# Editing a minibinder against TsaE

The target, the tRNA threonylcarbamoyladenosine biosynthesis protein TsaE from the Cyanobacteriota/Melainabacteria group (possibly one domain of it): MKKFLTKSAEETVALGEKIGAFLVPNDVVGLFGPLGAGKTTLIQGIAKGLAVRDYVTSPTFIIINEYQGRFPLYHIDLYRLEETKEVEELGIEEYFYKGGICVIEWAEKLEKLLPKQMEAIKLKVISEKEREICLSSGLAQRLK

The starting design, a 92-residue minibinder: SEEERAKRRILLILKGARIHSRKILRDFLRGDPDAAERMEEMRRELAKVDEKIARKIEEMVRLIREGRKEAFERALEELMRLFDELERRVSQ

Structure prediction before any mutation:
């Protein structure tokens, strides 16, 4: 587990880019933290590190977006789902093994659907511009 | 291919749209003040996909703002049929 302090959206994107550069097919990354903690900003960085050329946006009602970089990137946002059956209806577990990379906002809503390979990123708001971003051990070891 | 990725994207959008439309009905019936805005967000995304669907959703946004619950329920049934029609076209 390793903690980073970012002092701007640009620094959060830069950290995401470093993470994206080492992600490989079937990696699943769950993002945890309150609204406004920078989850989508970090994912924009991850997408950049994966050479995704499309603009990655915060999903509103679109639950699953597919982008193409070095590998397929599945951006999943569970914010608006409130019940486990709604998550189950999506069938998102099929994406964990399709040879792409999954990044999941509000991953705590997966509950029993959590894949064993999922790594975690936890974001905390420190101040208006500062975020604490904590990588799980598996991600931290790959970052160096 | 890009055409196949575009088709998969539409199918994913429709899957989410069905779920959220039912949630917005529940939100509306419970008096949730954000129901109209959630429906408007869906309209903006569907406008990139199908104009007929976007116009139906625009009507439904107005029905929420006017408090017309029974009319909204009927419009939702029609919306689901429009989703079915688009899904069939895309899957052919």
């Amino acid at each position: 587990m390793k903690k980073f302090l970012t002092k701007s959206a640009e620094e959060t994107v830069a950290l995401g880019e470093k993470i994206g550069a080492f992600l490989v097919p079937n990696d699943v990354v769950g993002l945890f933290g309150p609204l406004g903690a920078g989850k989508t900003t970090l994912i924009q960085g991850i997408a950049k590190g994966l050479a995704v050329r499309d603009y990655v946006t915060s999903p509103t009602f679109i639950i699953i977006n597919e982008y193409q970089g070095r590998f397929p990137l599945y951006h999943i946002d569970l914010y608006r789902l409130e019940e486990t059956k709604e998550v189950e209806e999506l069938g998102i577990e099929e994406y964990f093994y399709k040879g792409g990379i999954c990044v999941i906002e509000w991953a705590e809503k997966l509950e029993k659907l959590l894949p064993k390979q999922m790594e975690a990123i936890k974001l905390k708001v420190i101040s208006e511009k500062e975020r604490e971003i904590c990588l799980s051990s598996g991600l931290a070891q790959r970052l160096k | 291919s890009e055409e196949e990725r575009a088709k998969r994207r539409i199918l994913l959008i429709l899957k989410g749209a069905r779920i959220h439309s039912r949630k917005i009905l529940r939100d509306f019936l419970r008096g949730d003040p954000d129901a109209a805005e959630r429906m408007e967000e869906m309209r903006r995304e569907l406008a990139k996909v199908d104009e007929k669907i976007a116009r139906k959703i625009e009507e439904m946004v107005r029905l929420i703002r006017e408090g017309r619950k029974e009319a909204f329920e009927r419009a939702l049934e029609e919306l689901m049929r429009l989703f079915d029609e688009l899904e069939r076209r895309v899957s052919q």

The site on TsaE included a loop from Pro59 to Ile63, a strand from Ile64 to Glu66, a second loop from Arg80 to Glu82, and helical surface carrying Glu86, Glu89, Leu90 and Tyr95. The binder laid its first helix across this mixture of nonpolar and charged groups, while its second helix met target Phe61 and Arg80. All structures here were modelled, so every effect on binding is a prediction rather than a measurement.

## The binder's helices against the Phe61 loop and Leu90

The first variant combined H20I and E41W, and predicted binding was about the same as for the start. The binder's His20 had hydrogen-bonded to the backbone of target Phe61 and packed against Phe61, Ile63 and Arg80; isoleucine kept only the packing on Phe61 and Ile63. Binder Glu41 had formed a salt bridge with Arg80, whereas tryptophan found no steady partner. These polar contacts may have been worth little, or the edits may have offset each other. The start remained the working design.

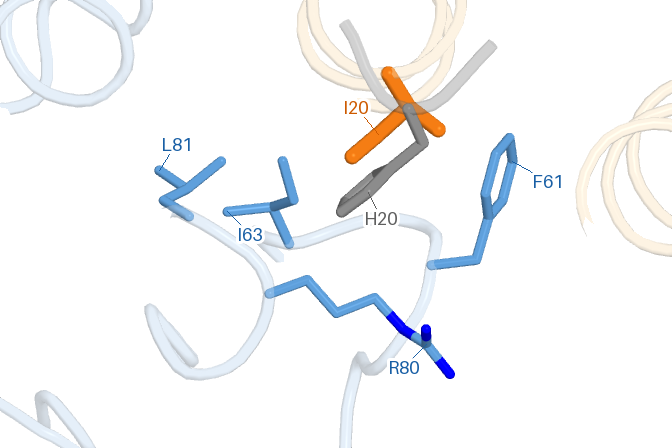
H20I near target Phe61, Ile63, Arg80 and Leu81, with the old side chain in gray, the new one in orange and target residues in blue. These views use one predicted model apiece and draw its polar contacts as dashes; some don't hold up in repeat predictions, and the text doesn't count them.

I19K with M42I was computed to be highly unfavorable. Binder Ile19 had rested on target Glu89 and Leu90, and binder Met42 on Phe61, but the variant could not be placed on the target with any confidence. Burying a charge beside Leu90 or replacing flexible methionine with a shorter, branched residue could each have been costly, and the pair did not reveal which. Neither was kept.

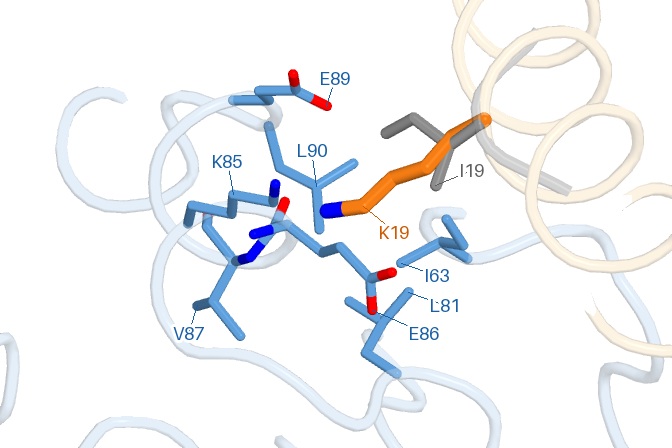
I19K, with the variant laid onto the earlier pose, near target Ile63, Leu81, Glu86, Glu89 and Leu90.

With G16N and H20S, the modelled interface improved greatly. Binder Gly16 had only grazed target Phe61 and Ile63. Asparagine packed against Phe61 and Ile62 and hydrogen-bonded to the backbone of Ile63 and Ile64, a natural role for an amide that can both donate and accept. Serine at binder position 20 gave up histidine's packing on Ile63 and Arg80 but kept the contacts with Phe61, backbone hydrogen bond included. Binder Ile19 now reached Ile63, although some contacts elsewhere were lost. The credit could not be divided from this variant alone, and both edits entered the working design.

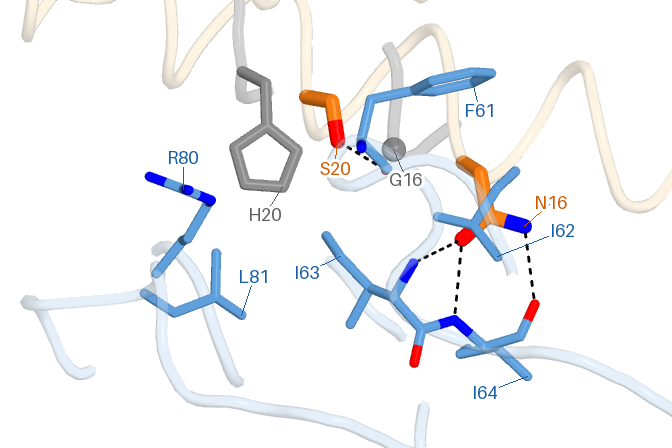
G16N and H20S beside target Phe61, Ile62, Ile63, Ile64 and Arg80.

Predicted binding was stronger when I19F and E41D were added. Binder Ile19 had been packing on target Ile63 and Leu90, and phenylalanine extended this to Leu81, Glu86 and Glu89. A broad nonpolar ring plausibly suited this hollow, where it could cover both hydrophobic side chains and the carbon stems of the glutamates. Binder Glu41 had by now settled against target Pro59 and Thr60; the shorter aspartate lost Pro59 but still hydrogen-bonded to the side chain and backbone of Thr60. The ring looked the likelier source of the gain, and the two edits were carried forward together.

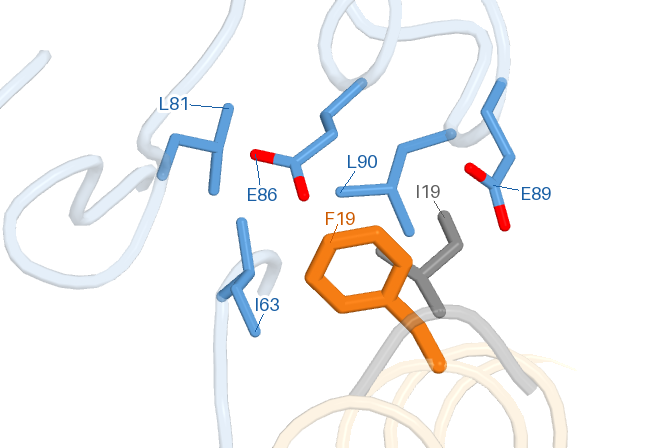
I19F among target Ile63, Leu81, Glu86, Glu89 and Leu90.

## The start of helix 1 and the Arg80–Glu82 loop

A6R left the modelled interaction essentially unchanged. Neither alanine nor arginine at this position, early in the binder's first helix, made steady contact with TsaE. The added charge apparently had nothing to pair with, and the working design kept Ala6.

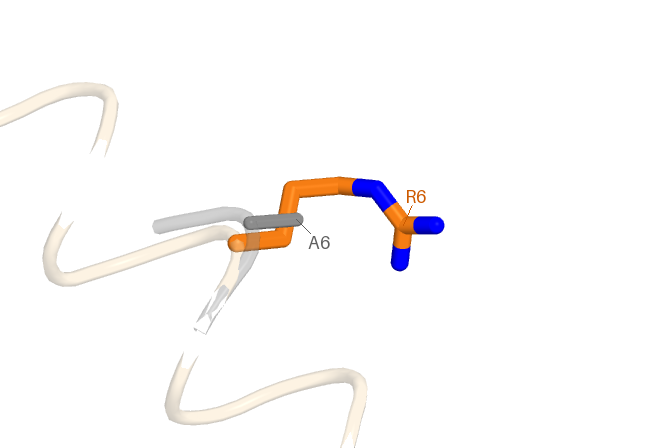
A6R, with no target residue close enough to be drawn.

R38M was computed to be roughly neutral. Arg38, on the binder's second helix, had packed against target Arg80, bringing like charges together. Methionine removed that charge pairing, stayed against Arg80 and also touched Thr60 and Phe61. Tidier chemistry brought no evident benefit, perhaps because water already screened the arginines, and the edit was not adopted.

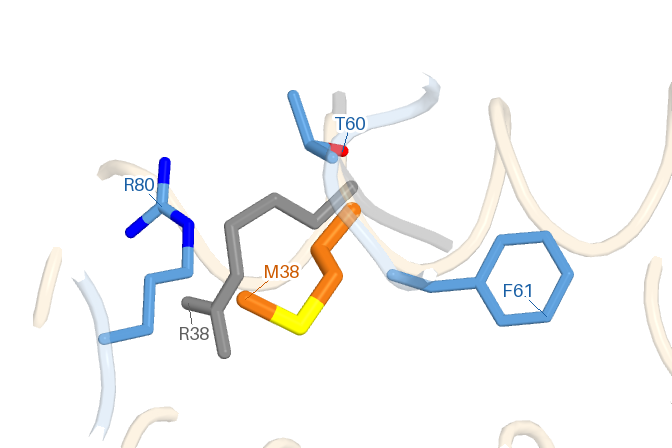
R38M beside target Thr60, Phe61 and Arg80.

D27M was expected to hurt binding. Binder Asp27 had sat near the similarly charged target Glu82, while methionine made no steady target contact, and a salt bridge appeared between binder Lys15 and target Glu94. These changes did not explain the loss. Asp27 stayed, a reminder that removing an apparent repulsion need not help.

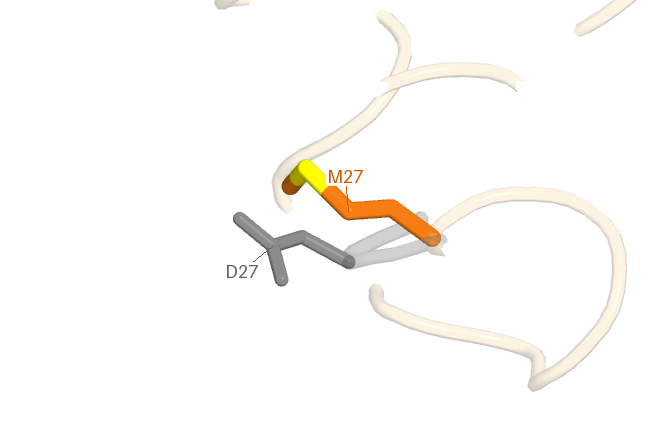
D27M, with no target residue near enough to appear.

## Along the contact face of helix 1

The modelled interface deteriorated sharply with F19L. Where binder Phe19 had spanned target Ile63, Leu81, Glu86, Glu89 and Leu90, leucine touched only Glu86 and Leu90. The pose shifted, and binder Lys15 lost its hydrogen bond to the Leu90 backbone. Hydrophobicity alone seemed insufficient here: the ring's reach and shape probably helped to seat the helix. Phe19 was retained.

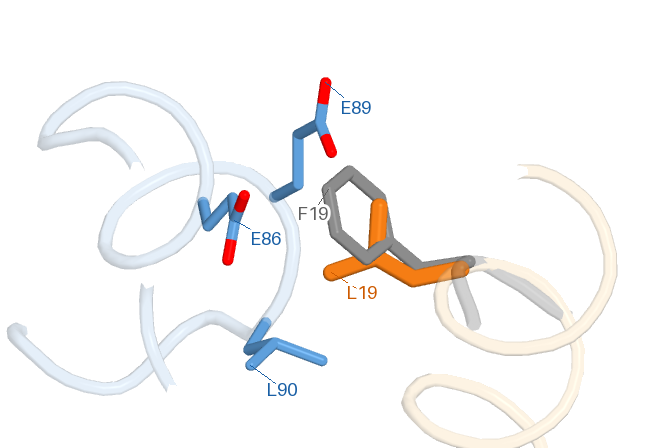
F19L, with the old binder laid onto the new pose, near target Glu86, Glu89 and Leu90.

For L12F, predicted binding was weaker. Binder Leu12 had lain along the target strand, against Ile64, Asn65 and Glu66. Phenylalanine kept Glu66 and reached Tyr95 but left Ile64 and Asn65, and new packing elsewhere along the helix did not compensate. The strand surface probably fitted leucine better than a larger, rigid ring, and the working design kept Leu12.

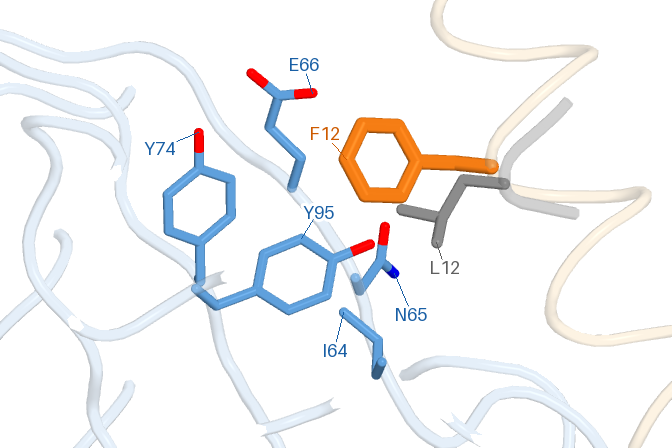
L12F near target Ile64, Asn65, Glu66, Tyr74 and Tyr95.

F19H made the modelled interaction much weaker. Histidine hydrogen-bonded to target Glu86 and packed on Glu86 and Leu90, but gave up phenylalanine's contacts with Ile63, Leu81 and Glu89. The salt bridges from binder Lys23, Arg26 and Arg30 were also disturbed, with a net loss. A smaller, polar ring apparently favored the acidic rim of the hollow over its nonpolar interior, and it was set aside.

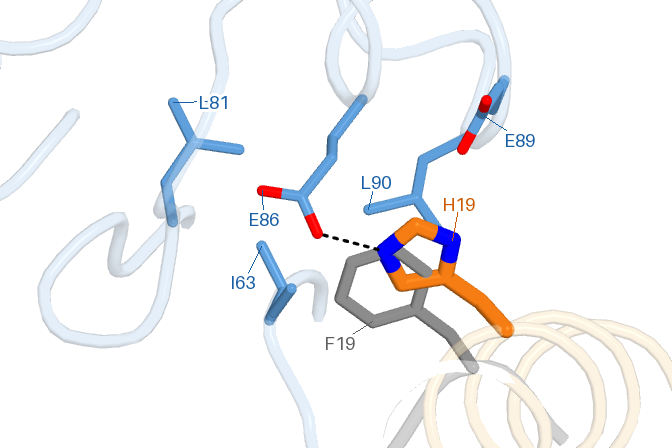
F19H among target Ile63, Leu81, Glu86, Glu89 and Leu90.

N16A was computed to be strongly unfavorable. Alanine still touched target Ile62, but it lost asparagine's packing on Phe61 and could not form the hydrogen bonds to the backbone of Ile63 and Ile64. This single edit showed that binder Asn16 mattered in the working design, where it remained. Like the original glycine, alanine was presumably too small to fill the space and had no polar side chain to offer the target backbone.

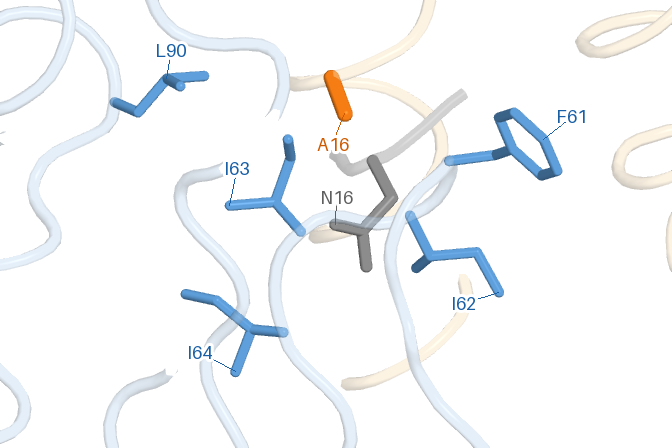
N16A beside target Phe61, Ile62, Ile63, Ile64 and Leu90.

Predicted binding was far weaker with F19R. Arginine made a salt bridge with target Glu82 and a hydrogen bond to the Arg80 backbone, but it did so in a different pose, with none of phenylalanine's packing around Ile63 and Leu90. The charged group seemed to find partners only at the expense of the original fit, so Phe19 stayed.

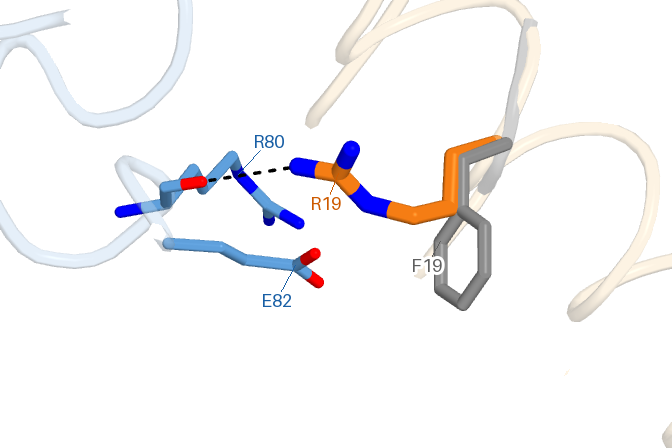
F19R, with the old binder laid onto the new pose, near target Arg80 and Glu82.

R30M made no appreciable difference to the modelled interface. Binder Arg30 had formed a salt bridge with target Glu82, and methionine had no steady target contact. Binder Arg26 took up a salt bridge with Glu82, however, which suggested that neighboring basic residues could cover for one another. The working design was left as it was.

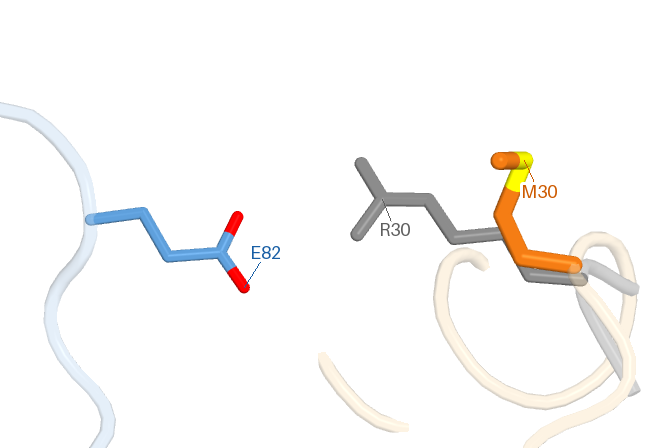
R30M near target Glu82.

Together, A17H and F19Y were expected to hurt considerably. Binder Ala17 had hardly reached target Phe61, and histidine packed against it. Tyrosine at binder position 19 kept Ile63, Glu86 and Leu90 and added a hydrogen bond to Glu86, but lost Leu81 and Glu89. Meanwhile binder Asn16 came off Phe61, and binder Asp41 lost its packing and side-chain hydrogen bond with Thr60. The hydroxyl may have displaced the ring, or histidine may have crowded the Phe61 loop. The effects could not be separated, and both edits were dropped.

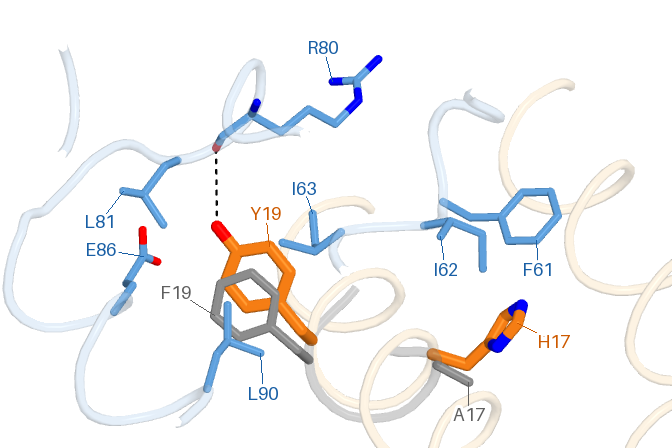
A17H and F19Y near target Phe61, Ile63, Leu81, Glu86 and Leu90.

## Around target Phe61

With I13L, the modelled interaction got stronger. Binder Ile13 had only brushed target Phe61, whereas leucine packed against it. Leucine branches farther from the backbone, which probably let it meet the ring more fully, and it also suits a helix well. Binder Leu46 lost its contact with Phe61, while binder Asp32 gained a salt bridge with target Arg80 and binder Arg38 reached Thr60. This variant became the working design.

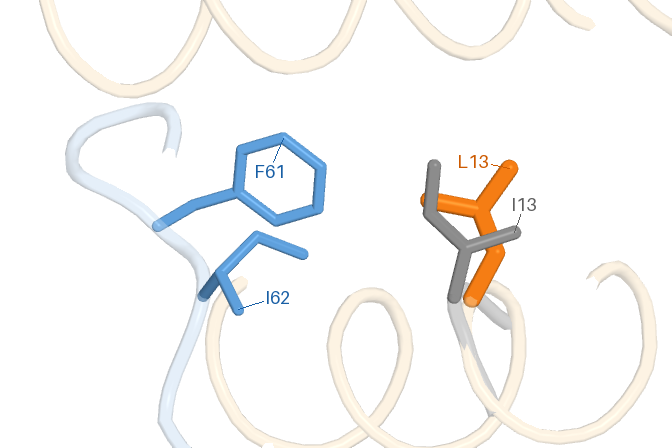
I13L beside target Phe61 and Ile62.

M42D caused the modelled interface to deteriorate severely. Binder Met42 had packed on target Phe61. Aspartate touched Thr60 and Phe61 and hydrogen-bonded to the backbone from Thr60 to Ile62, but the pose shifted, and the hydrogen bond from binder Lys15 to target Tyr95 was lost along with the Asp32 and Arg38 contacts just gained. The new hydrogen bonds probably could not repay the cost of burying a carboxylate beside an aromatic ring. Met42 was kept.

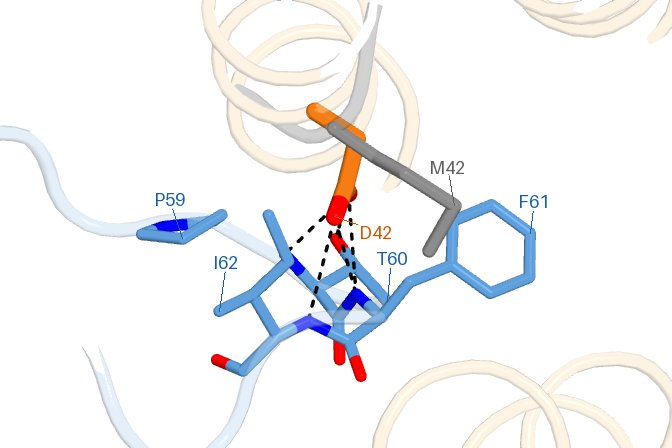
M42D, with the old binder laid onto the new pose, near target Pro59, Thr60, Phe61 and Ile62.

## What TsaE wants from a binder

The best design carried I13L, G16N, I19F, H20S and E41D. Its predicted binding was far stronger than that of the start, and its interface was modelled with confidence.

Its sequence: SEEERAKRRILLLLKNARFSSRKILRDFLRGDPDAAERMEDMRRELAKVDEKIARKIEEMVRLIREGRKEAFERALEELMRLFDELERRVSQ

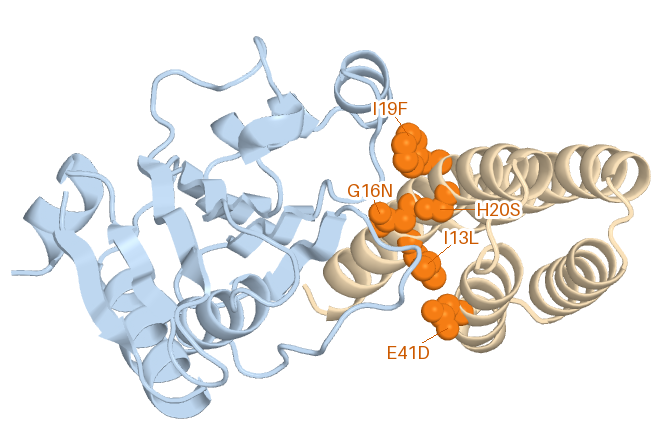
The whole final complex, with the target in pale blue, the binder in pale orange and the side chains that differ from the start as orange spheres.

The predictions favor a first helix anchored at binder positions 16 and 19. Asparagine at 16 supplies hydrogen bonds to the backbone of target Ile63 and Ile64, and phenylalanine at 19 covers the hollow lined by Ile63, Leu81 and Leu90. Around these anchors they favor leucine at binder position 12 against the target strand, and leucine at 13 and methionine at 42 against target Phe61. Binder Ser20 and Asp41 add hydrogen bonds to the Phe61 loop, although neither was tested alone.

At the rim, binder Arg22, Lys23, Arg26 and Arg30 face target Glu82, Glu86 and Glu89, while binder Asp32 and Asp34 meet Arg80. Individual charges were hard to judge by eye: Arg30 and Arg38 could each be replaced with little predicted effect, but Asp27 was better kept despite its acidic neighbor.

The predictions argue against alanine at binder position 16, phenylalanine at 12, aspartate at 42, and a smaller, polar or charged replacement for Phe19. New hydrogen bonds or salt bridges did not rescue the variants that gave up that ring's packing.